# Substitutions in a minibinder against nucleoid-associated protein HOK22_03495

The target is the bacterial nucleoid-associated protein HOK22_03495.

Target sequence: MGLFGQAKDLYKLQKQAKKIKEELKNLHIEADSNGVTITINGEQEVLGVKISDEAMTQGKEELQKNLVAAFNKAIKKAQEVAAERMRGMMGDMGMDLPGLAGGGDQPKA

Starting binder sequence: GDESEEEEEEELIEMADEFIEFQEEAAEKAAERLIKEVPEQVTDPDLKDALKDAIRKAVREVLKQFKRRQARIRRQMKKRERERRRRQ

The two are predicted to dock like this:
Amino acid sequence: MGLFGQAKDLYKLQKQAKKIKEELKNLHIEADSNGVTITINGEQEVLGVKISDEAMTQGKEELQKNLVAAFNKAIKKAQEVAAERMRGMMGDMGMDLPGLAGGGDQPKA
Amino acid sequence: GDESEEEEEEELIEMADEFIEFQEEAAEKAAERLIKEVPEQVTDPDLKDALKDAIRKAVREVLKQFKRRQARIRRQMKKRERERRRRQ
């Protein structure tokens, strides 16, 4: 029996997606690059930025690199967690969309 | 596949596409939040502008990856639709 014949299950899937978003909001993710630390939640809401004295003295170009690196790490971690949760939920419905993960498939050991 | 399987697959793809779009909006808001908060820790206005520009550039690269993912999903849908029409 296909998913269309289970319209209540699709409604529940959308409700589960909302619950996943709520869980992600409470998940704190920290990423650091040479003294620049960015804390975000699973919904990519920035909760804080810390720049160490050492990072501040490295010069403009190094601080730019470290801020970008910390931002990219934080965003990627949050996106991977969110996409993994969404893929798992959609996988239960028989659908696999590797494009959700943003980085493509990674080999499994 | 019959018509009900096509509708279910399309709805799931649409949900995935909306989820990716939501993540794009969240990444943009994260960059905007950083652009507000980083200047409070930096007093040099040239450094402030450089850091803001770096964040904007980084988020644009992230958004490009999402748009490539969306385009890939949409191409998969279009390919399946063409194959169904050829079988008529």

Every structure and effect described here is a model-based prediction, untested by experiment.

1. Relative to the reference (the best design so far, here the starting binder), would Ala27Ile + Leu47Glu be expected to raise or lower binding? Lower it sharply, most likely. In the binder's first helix, the Ala27 backbone hydrogen-bonds to target Gln44, and in its second, Leu47 rests against target Lys60 and Leu63. The variant has no reliable modelled placement. Crowding at 27 or charge at 47 could be responsible.

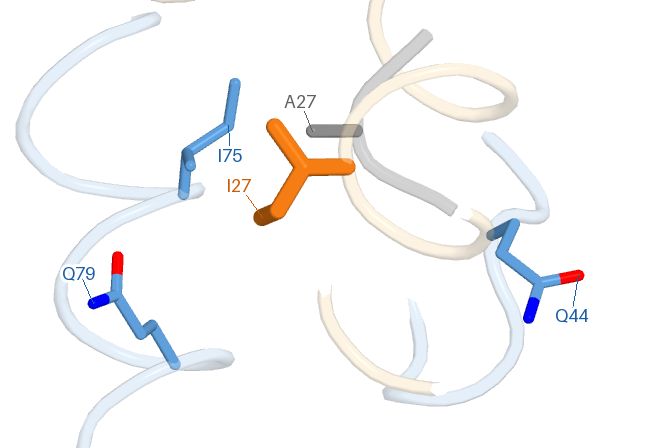
Ala27Ile near target Gln44, Ile75 and Gln79, with the old side chain gray, the new one orange and target residues blue. Only one of the repeated predictions is pictured each time, with dashes for its possible hydrogen bonds; the discussion ignores those that don't recur across predictions.

2. Is the Glu11Ala variant worse at binding than the reference? No, it is predicted to be better. Glu11, in the first helix, lies against target Leu10, which alanine only grazes. Reduced contact does not explain the gain, but removing a charge beside a hydrophobic residue might. This variant becomes the reference.

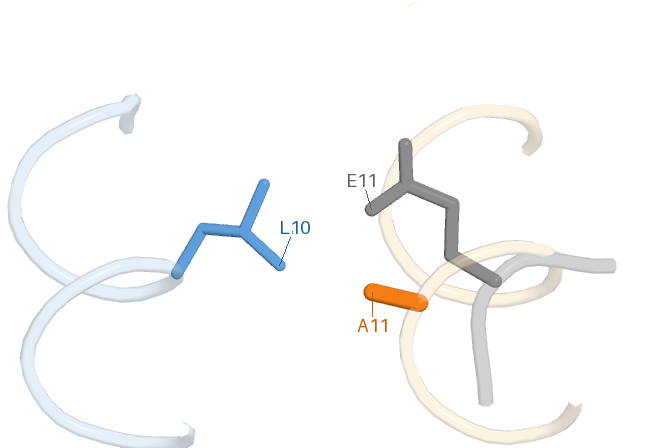
Glu11Ala beside target Leu10.

3. Does Leu34Ala compromise binding? Yes, severely, according to the prediction. Leu34 reaches from the first helix into a hydrophobic patch formed by target Ile38, Val46, Val49 and Phe71. With alanine, no convincing complex emerges, suggesting that a methyl group leaves too much of this patch unfilled.

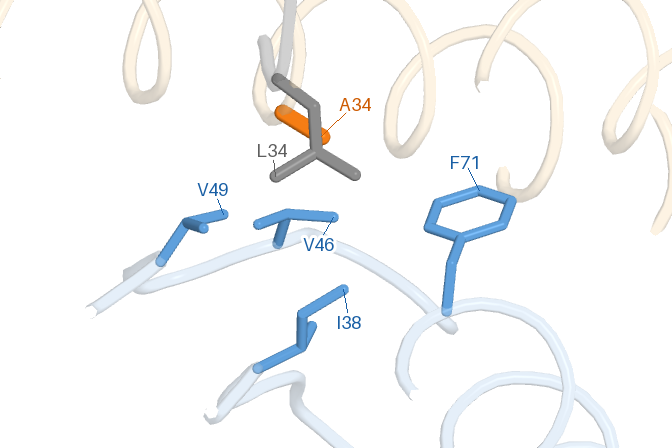
Leu34Ala among target Ile38, Val46, Val49 and Phe71.

4. Does the Glu9Trp + Gln41Arg variant bind less well than the reference? Yes, it is expected to bind far less well. In the first helix, Glu9 just brushes target Met95, while Gln41 hydrogen-bonds to the backbone of target Val49. The variant's position is uncertain. Arginine may fail to reproduce the amide's fit against that strand, though the bulky tryptophan could also contribute.

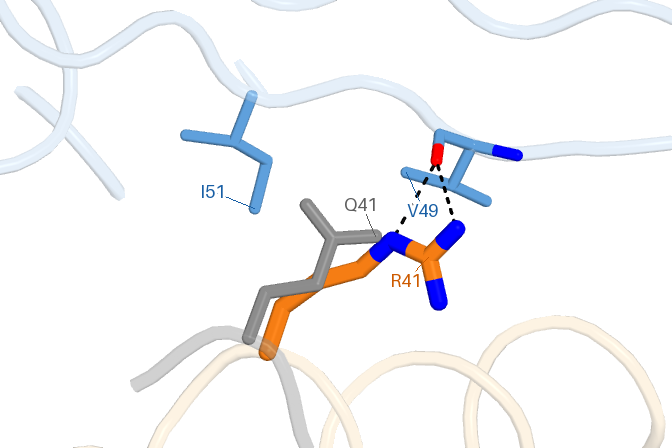
Gln41Arg beside target Val49 and Ile51.

5. Is binding diminished in the Met15Ala + Ala50Gly variant? Yes, predicted binding is greatly diminished. Binder Met15 meets target Leu13 and Met89. Binder Ala50 sits against target Lys60 and Gln64, with a backbone hydrogen bond to the latter. No dependable arrangement is found for the variant. Both substitutions remove nonpolar surface, and glycine may also loosen the second helix.

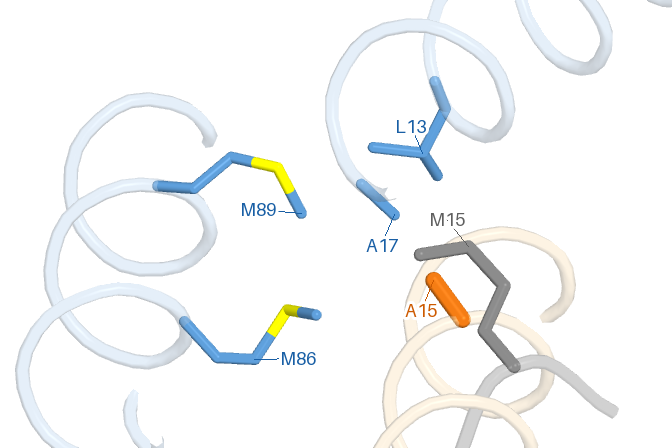
Met15Ala near target Leu13, Ala17, Met86 and Met89.

6. Does Phe19Tyr improve binding, or is it a liability? It is a major liability in the model. Phe19, in the first helix, nestles against target Ala82, Ala83 and Met86. Adding just a hydroxyl leaves the binder without a credible docking position, probably because this nonpolar site lacks room or a hydrogen-bond partner for it.

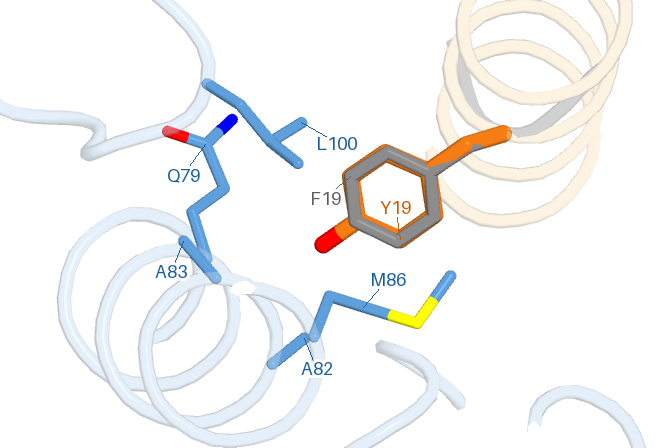
Phe19Tyr near target Ala82, Ala83, Met86 and Leu100.

7. Would Gln23Tyr + Leu51Glu be expected to raise or lower binding? Lower it greatly, most likely. Binder Gln23 lightly touches target Gln44, Gln79 and Ala82, while binder Leu51 lies along target Leu63, Gln64 and Leu67. The variant cannot be placed with confidence. Burying a carboxylate against leucines is a plausible cost, but the tyrosine might also crowd its neighbors.

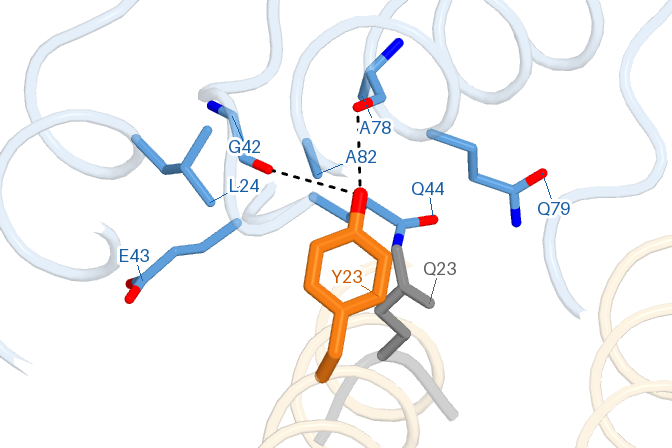
Gln23Tyr near target Gln44, Gln79 and Ala82.

8. Is the Ala50Ile + Ala58Ile variant worse at binding than the reference? Yes, it is predicted to be much worse. Both alanines face the target from the second helix, Ala50 at Lys60 and Gln64, and Ala58 at Val68 and Phe71. No clear binding mode remains. A branched side chain at either position could wedge the helices apart.

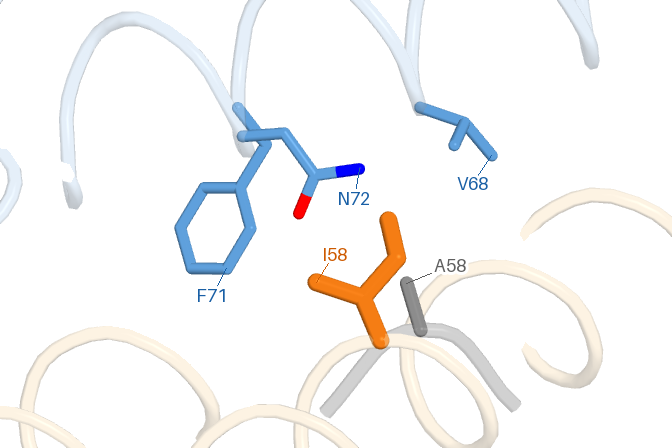
Ala58Ile opposite target Val68, Phe71 and Asn72.

9. Does Val38Ile + Leu47Phe compromise binding? Yes, the computed loss is large. Binder Val38 contacts target Val49 and Leu67, and binder Leu47 contacts target Lys60 and Leu63. Although both replacements are hydrophobic, the modelled complex is unreliable. Shape may matter as much as hydrophobicity here. Leu47 has been replaced only alongside another residue, so its own role stays uncertain.

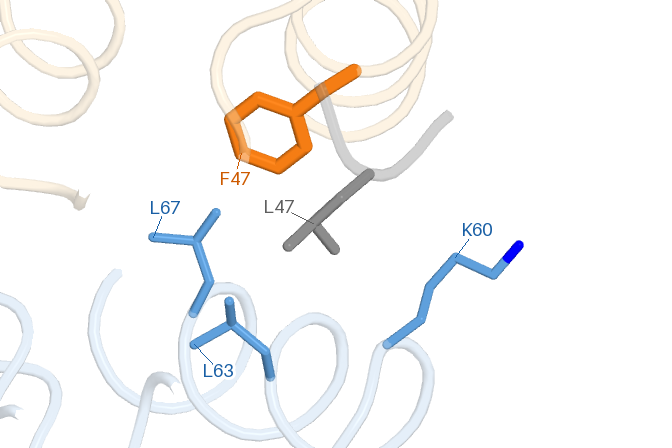
Leu47Phe near target Lys60, Leu63 and Leu67, with the variant laid onto the earlier design's pose.

10. Does the Glu8Lys + Val62Leu variant bind less well than the reference? No, it is predicted to bind far better. Binder Glu8 contacts target Phe4 and hydrogen-bonds to its backbone, and Lys8 instead does both with target Met93. In the second helix, Val62 only skims target Phe71, Asn72, Ile75 and Gln79, whereas the longer leucine settles onto Phe71 and Ile75. Binder Leu12 also gains contact with target Met93, and binder Gln23 and the Ala27 backbone gain hydrogen bonds to target Gln44. Either substitution or both may drive the gain, and both join Glu11Ala in the reference.

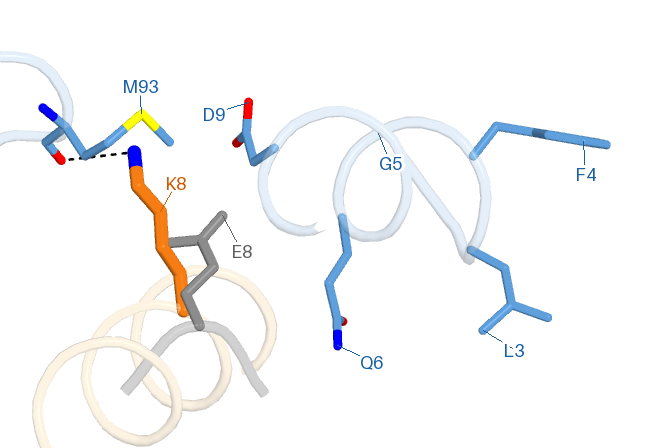
Glu8Lys with target Phe4, Met93 and nearby residues.

11. Is binding diminished in the Phe66Arg variant? Yes, markedly so in the prediction. Phe66, in the second helix, lies against target Gln79, while arginine makes only glancing contact with target Gln44 and Gln79. Binder Ala16 also loses target Met90. A flat ring apparently supports this site better than a flexible, charged chain, even though its partner is polar.

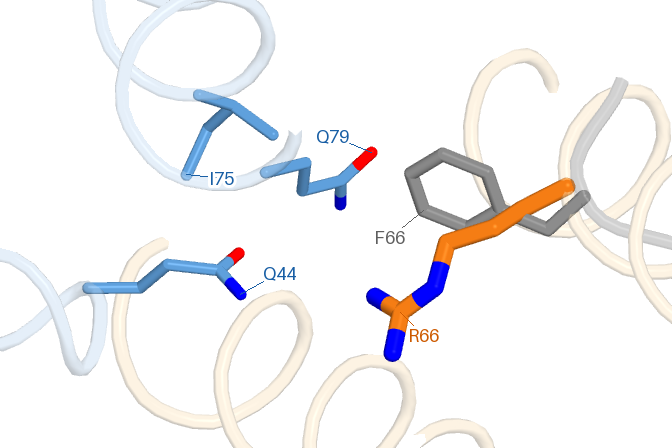
Phe66Arg near target Gln44, Ile75 and Gln79.

12. Does Glu9Leu + Ala50Asn improve binding, or is it a liability? It is a serious predicted liability. Binder Glu9 rests on target Met95, which leucine scarcely reaches. Asn50 loses alanine's contact with target Lys60 and its backbone hydrogen bond to Gln64. Binder Lys8 and Leu12 also let go of target Met93. Glycine, isoleucine and asparagine at 50 all appear in poorer variants, hinting that alanine fits best, though none is tried alone.

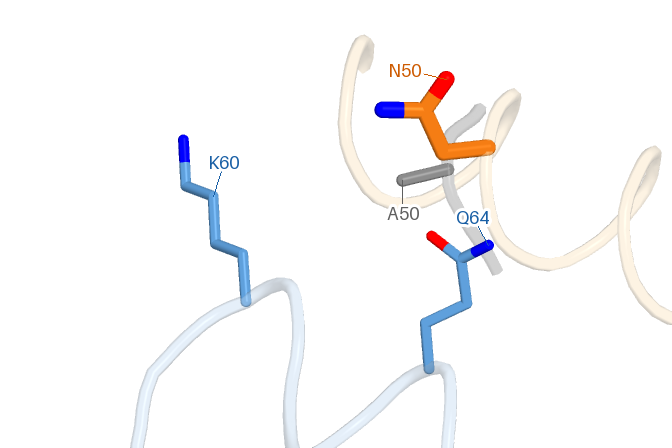
Ala50Asn beside target Lys60 and Gln64.

13. Would Ala31Val be expected to raise or lower binding? Lower it substantially, most likely. Ala31, in the first helix, touches target Phe71, but valine keeps no stable target contact. The binder also loses the Gln23 hydrogen bond to target Gln44, and the contacts of its Leu34 and Ile73 with target Ile38 and Leu100, respectively. Extra bulk seems to disturb a close fit.

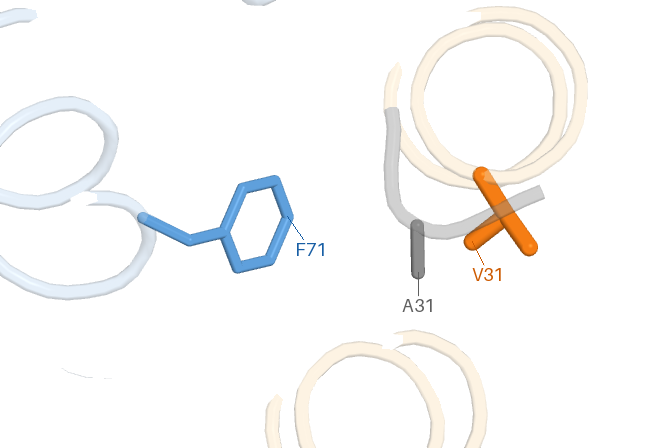
Ala31Val beside target Phe71.

14. Is the Phe22Tyr variant worse at binding than the reference? No, their predicted binding is comparable. Phe22, in the first helix, hardly meets target Lys21 and Glu43. Tyrosine lies against both and hydrogen-bonds to Glu43. Binder Met15 also gains contact with target Met89, and binder Arg68 forms a salt bridge with target Asp105. These polar surroundings seem to accept a hydroxyl, but the added contacts bring no clear benefit, and the reference keeps Phe22.

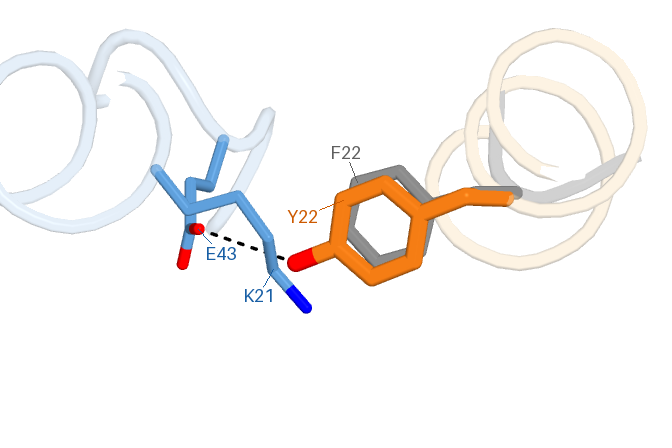
Phe22Tyr beside target Lys21 and Glu43.

15. Does Ala30Tyr + Ala31Arg compromise binding? Yes, it is expected to do so heavily. Binder Ala30 sits at the fringe of target Gln44, Val46, Phe71 and Ile75, and binder Ala31 abuts target Phe71. The variant yields no trustworthy complex. Limited space at 31 would fit both this result and the valine one, although tyrosine at 30 may also clash.

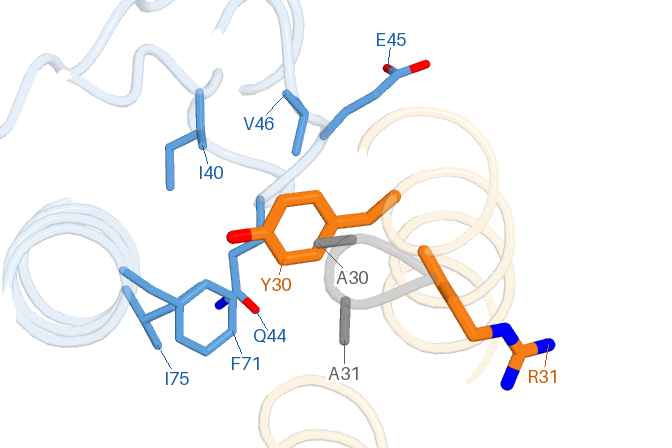
Ala30Tyr + Ala31Arg near target Gln44, Val46, Phe71 and Ile75.

16. Does the Arg69Tyr variant bind less well than the reference? Yes, much less well, by prediction. Arg69, in the second helix, brushes target Gln79, Gly99 and Leu100. Tyrosine presses against Gly99 and Leu100 and hydrogen-bonds to the Leu100 backbone. However, binder Ile73 loses target Leu100, binder Glu9 loses target Met95, and binder Lys8 loses its hydrogen bond to target Met93. The ring may reposition the target's tail, costing more than it gains.

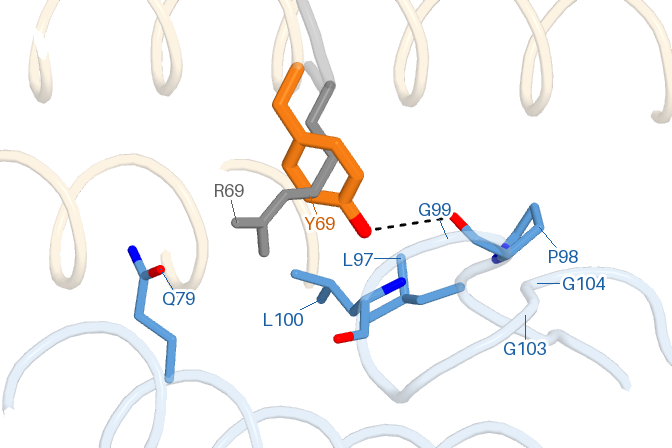
Arg69Tyr near target Gln79, Gly99 and Leu100.

17. Is binding diminished in the Ile55Glu variant? Yes, modelled binding falls steeply. Ile55, in the second helix, covers target Leu67, whereas glutamate only grazes target Phe71, and the binder shifts. Its Ala30, Pro39 and Val42 pick up target Phe71, Met56 and Leu63, respectively. However, its Phe19 and Ile20 lose target Leu100, and its Gln41 loses the hydrogen bond to target Val49. A charge appears poorly suited to this hydrophobic surface.

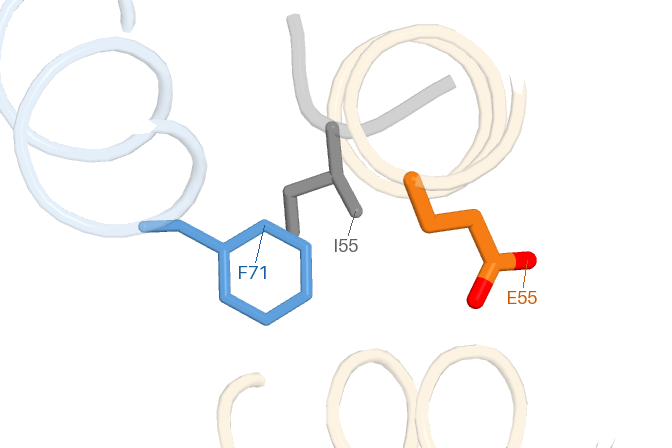
Ile55Glu near target Phe71, with the old binder laid onto the new pose.

The best design overall carries Glu8Lys + Glu11Ala + Val62Leu. It is predicted to bind far better than the starting binder, with a confidently modelled interface.

Final binder sequence: GDESEEEKEEALIEMADEFIEFQEEAAEKAAERLIKEVPEQVTDPDLKDALKDAIRKAVRELLKQFKRRQARIRRQMKKRERERRRRQ

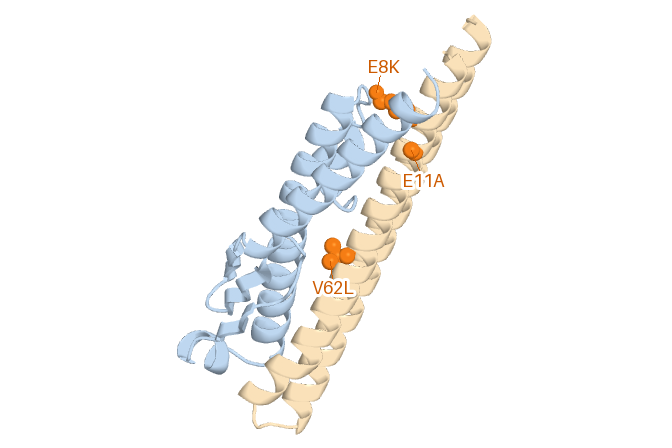
The whole final complex, with the target pale blue, the binder pale orange and side chains that differ from the start as orange spheres.

For this target, the predictions favor closely fitted nonpolar side chains on both binder helices. Single substitutions support Leu34 in the patch around target Val46 and Phe71, Ile55 on target Leu67, Phe19 by target Ala82, Ala83 and Met86, and Phe66 against target Gln79. They also favor a small alanine at binder position 31, and alanine over glutamate at 11.

Paired substitutions give less certain support to binder Lys8 at target Met93, Leu62 on target Phe71 and Ile75, and Gln41 at the target Val49 backbone. The same caution applies to keeping the binder's hydrophobic Met15, Val38, Leu47 and Leu51, and its alanines at 27, 30, 50 and 58.

The predictions argue against shortening Leu34, charging positions 55 or 66, enlarging Ala31, or placing tyrosine at 19 or 69. Position 22 accepts either phenylalanine or tyrosine. Throughout, they favor preserving the fit of the whole interface over adding a local contact.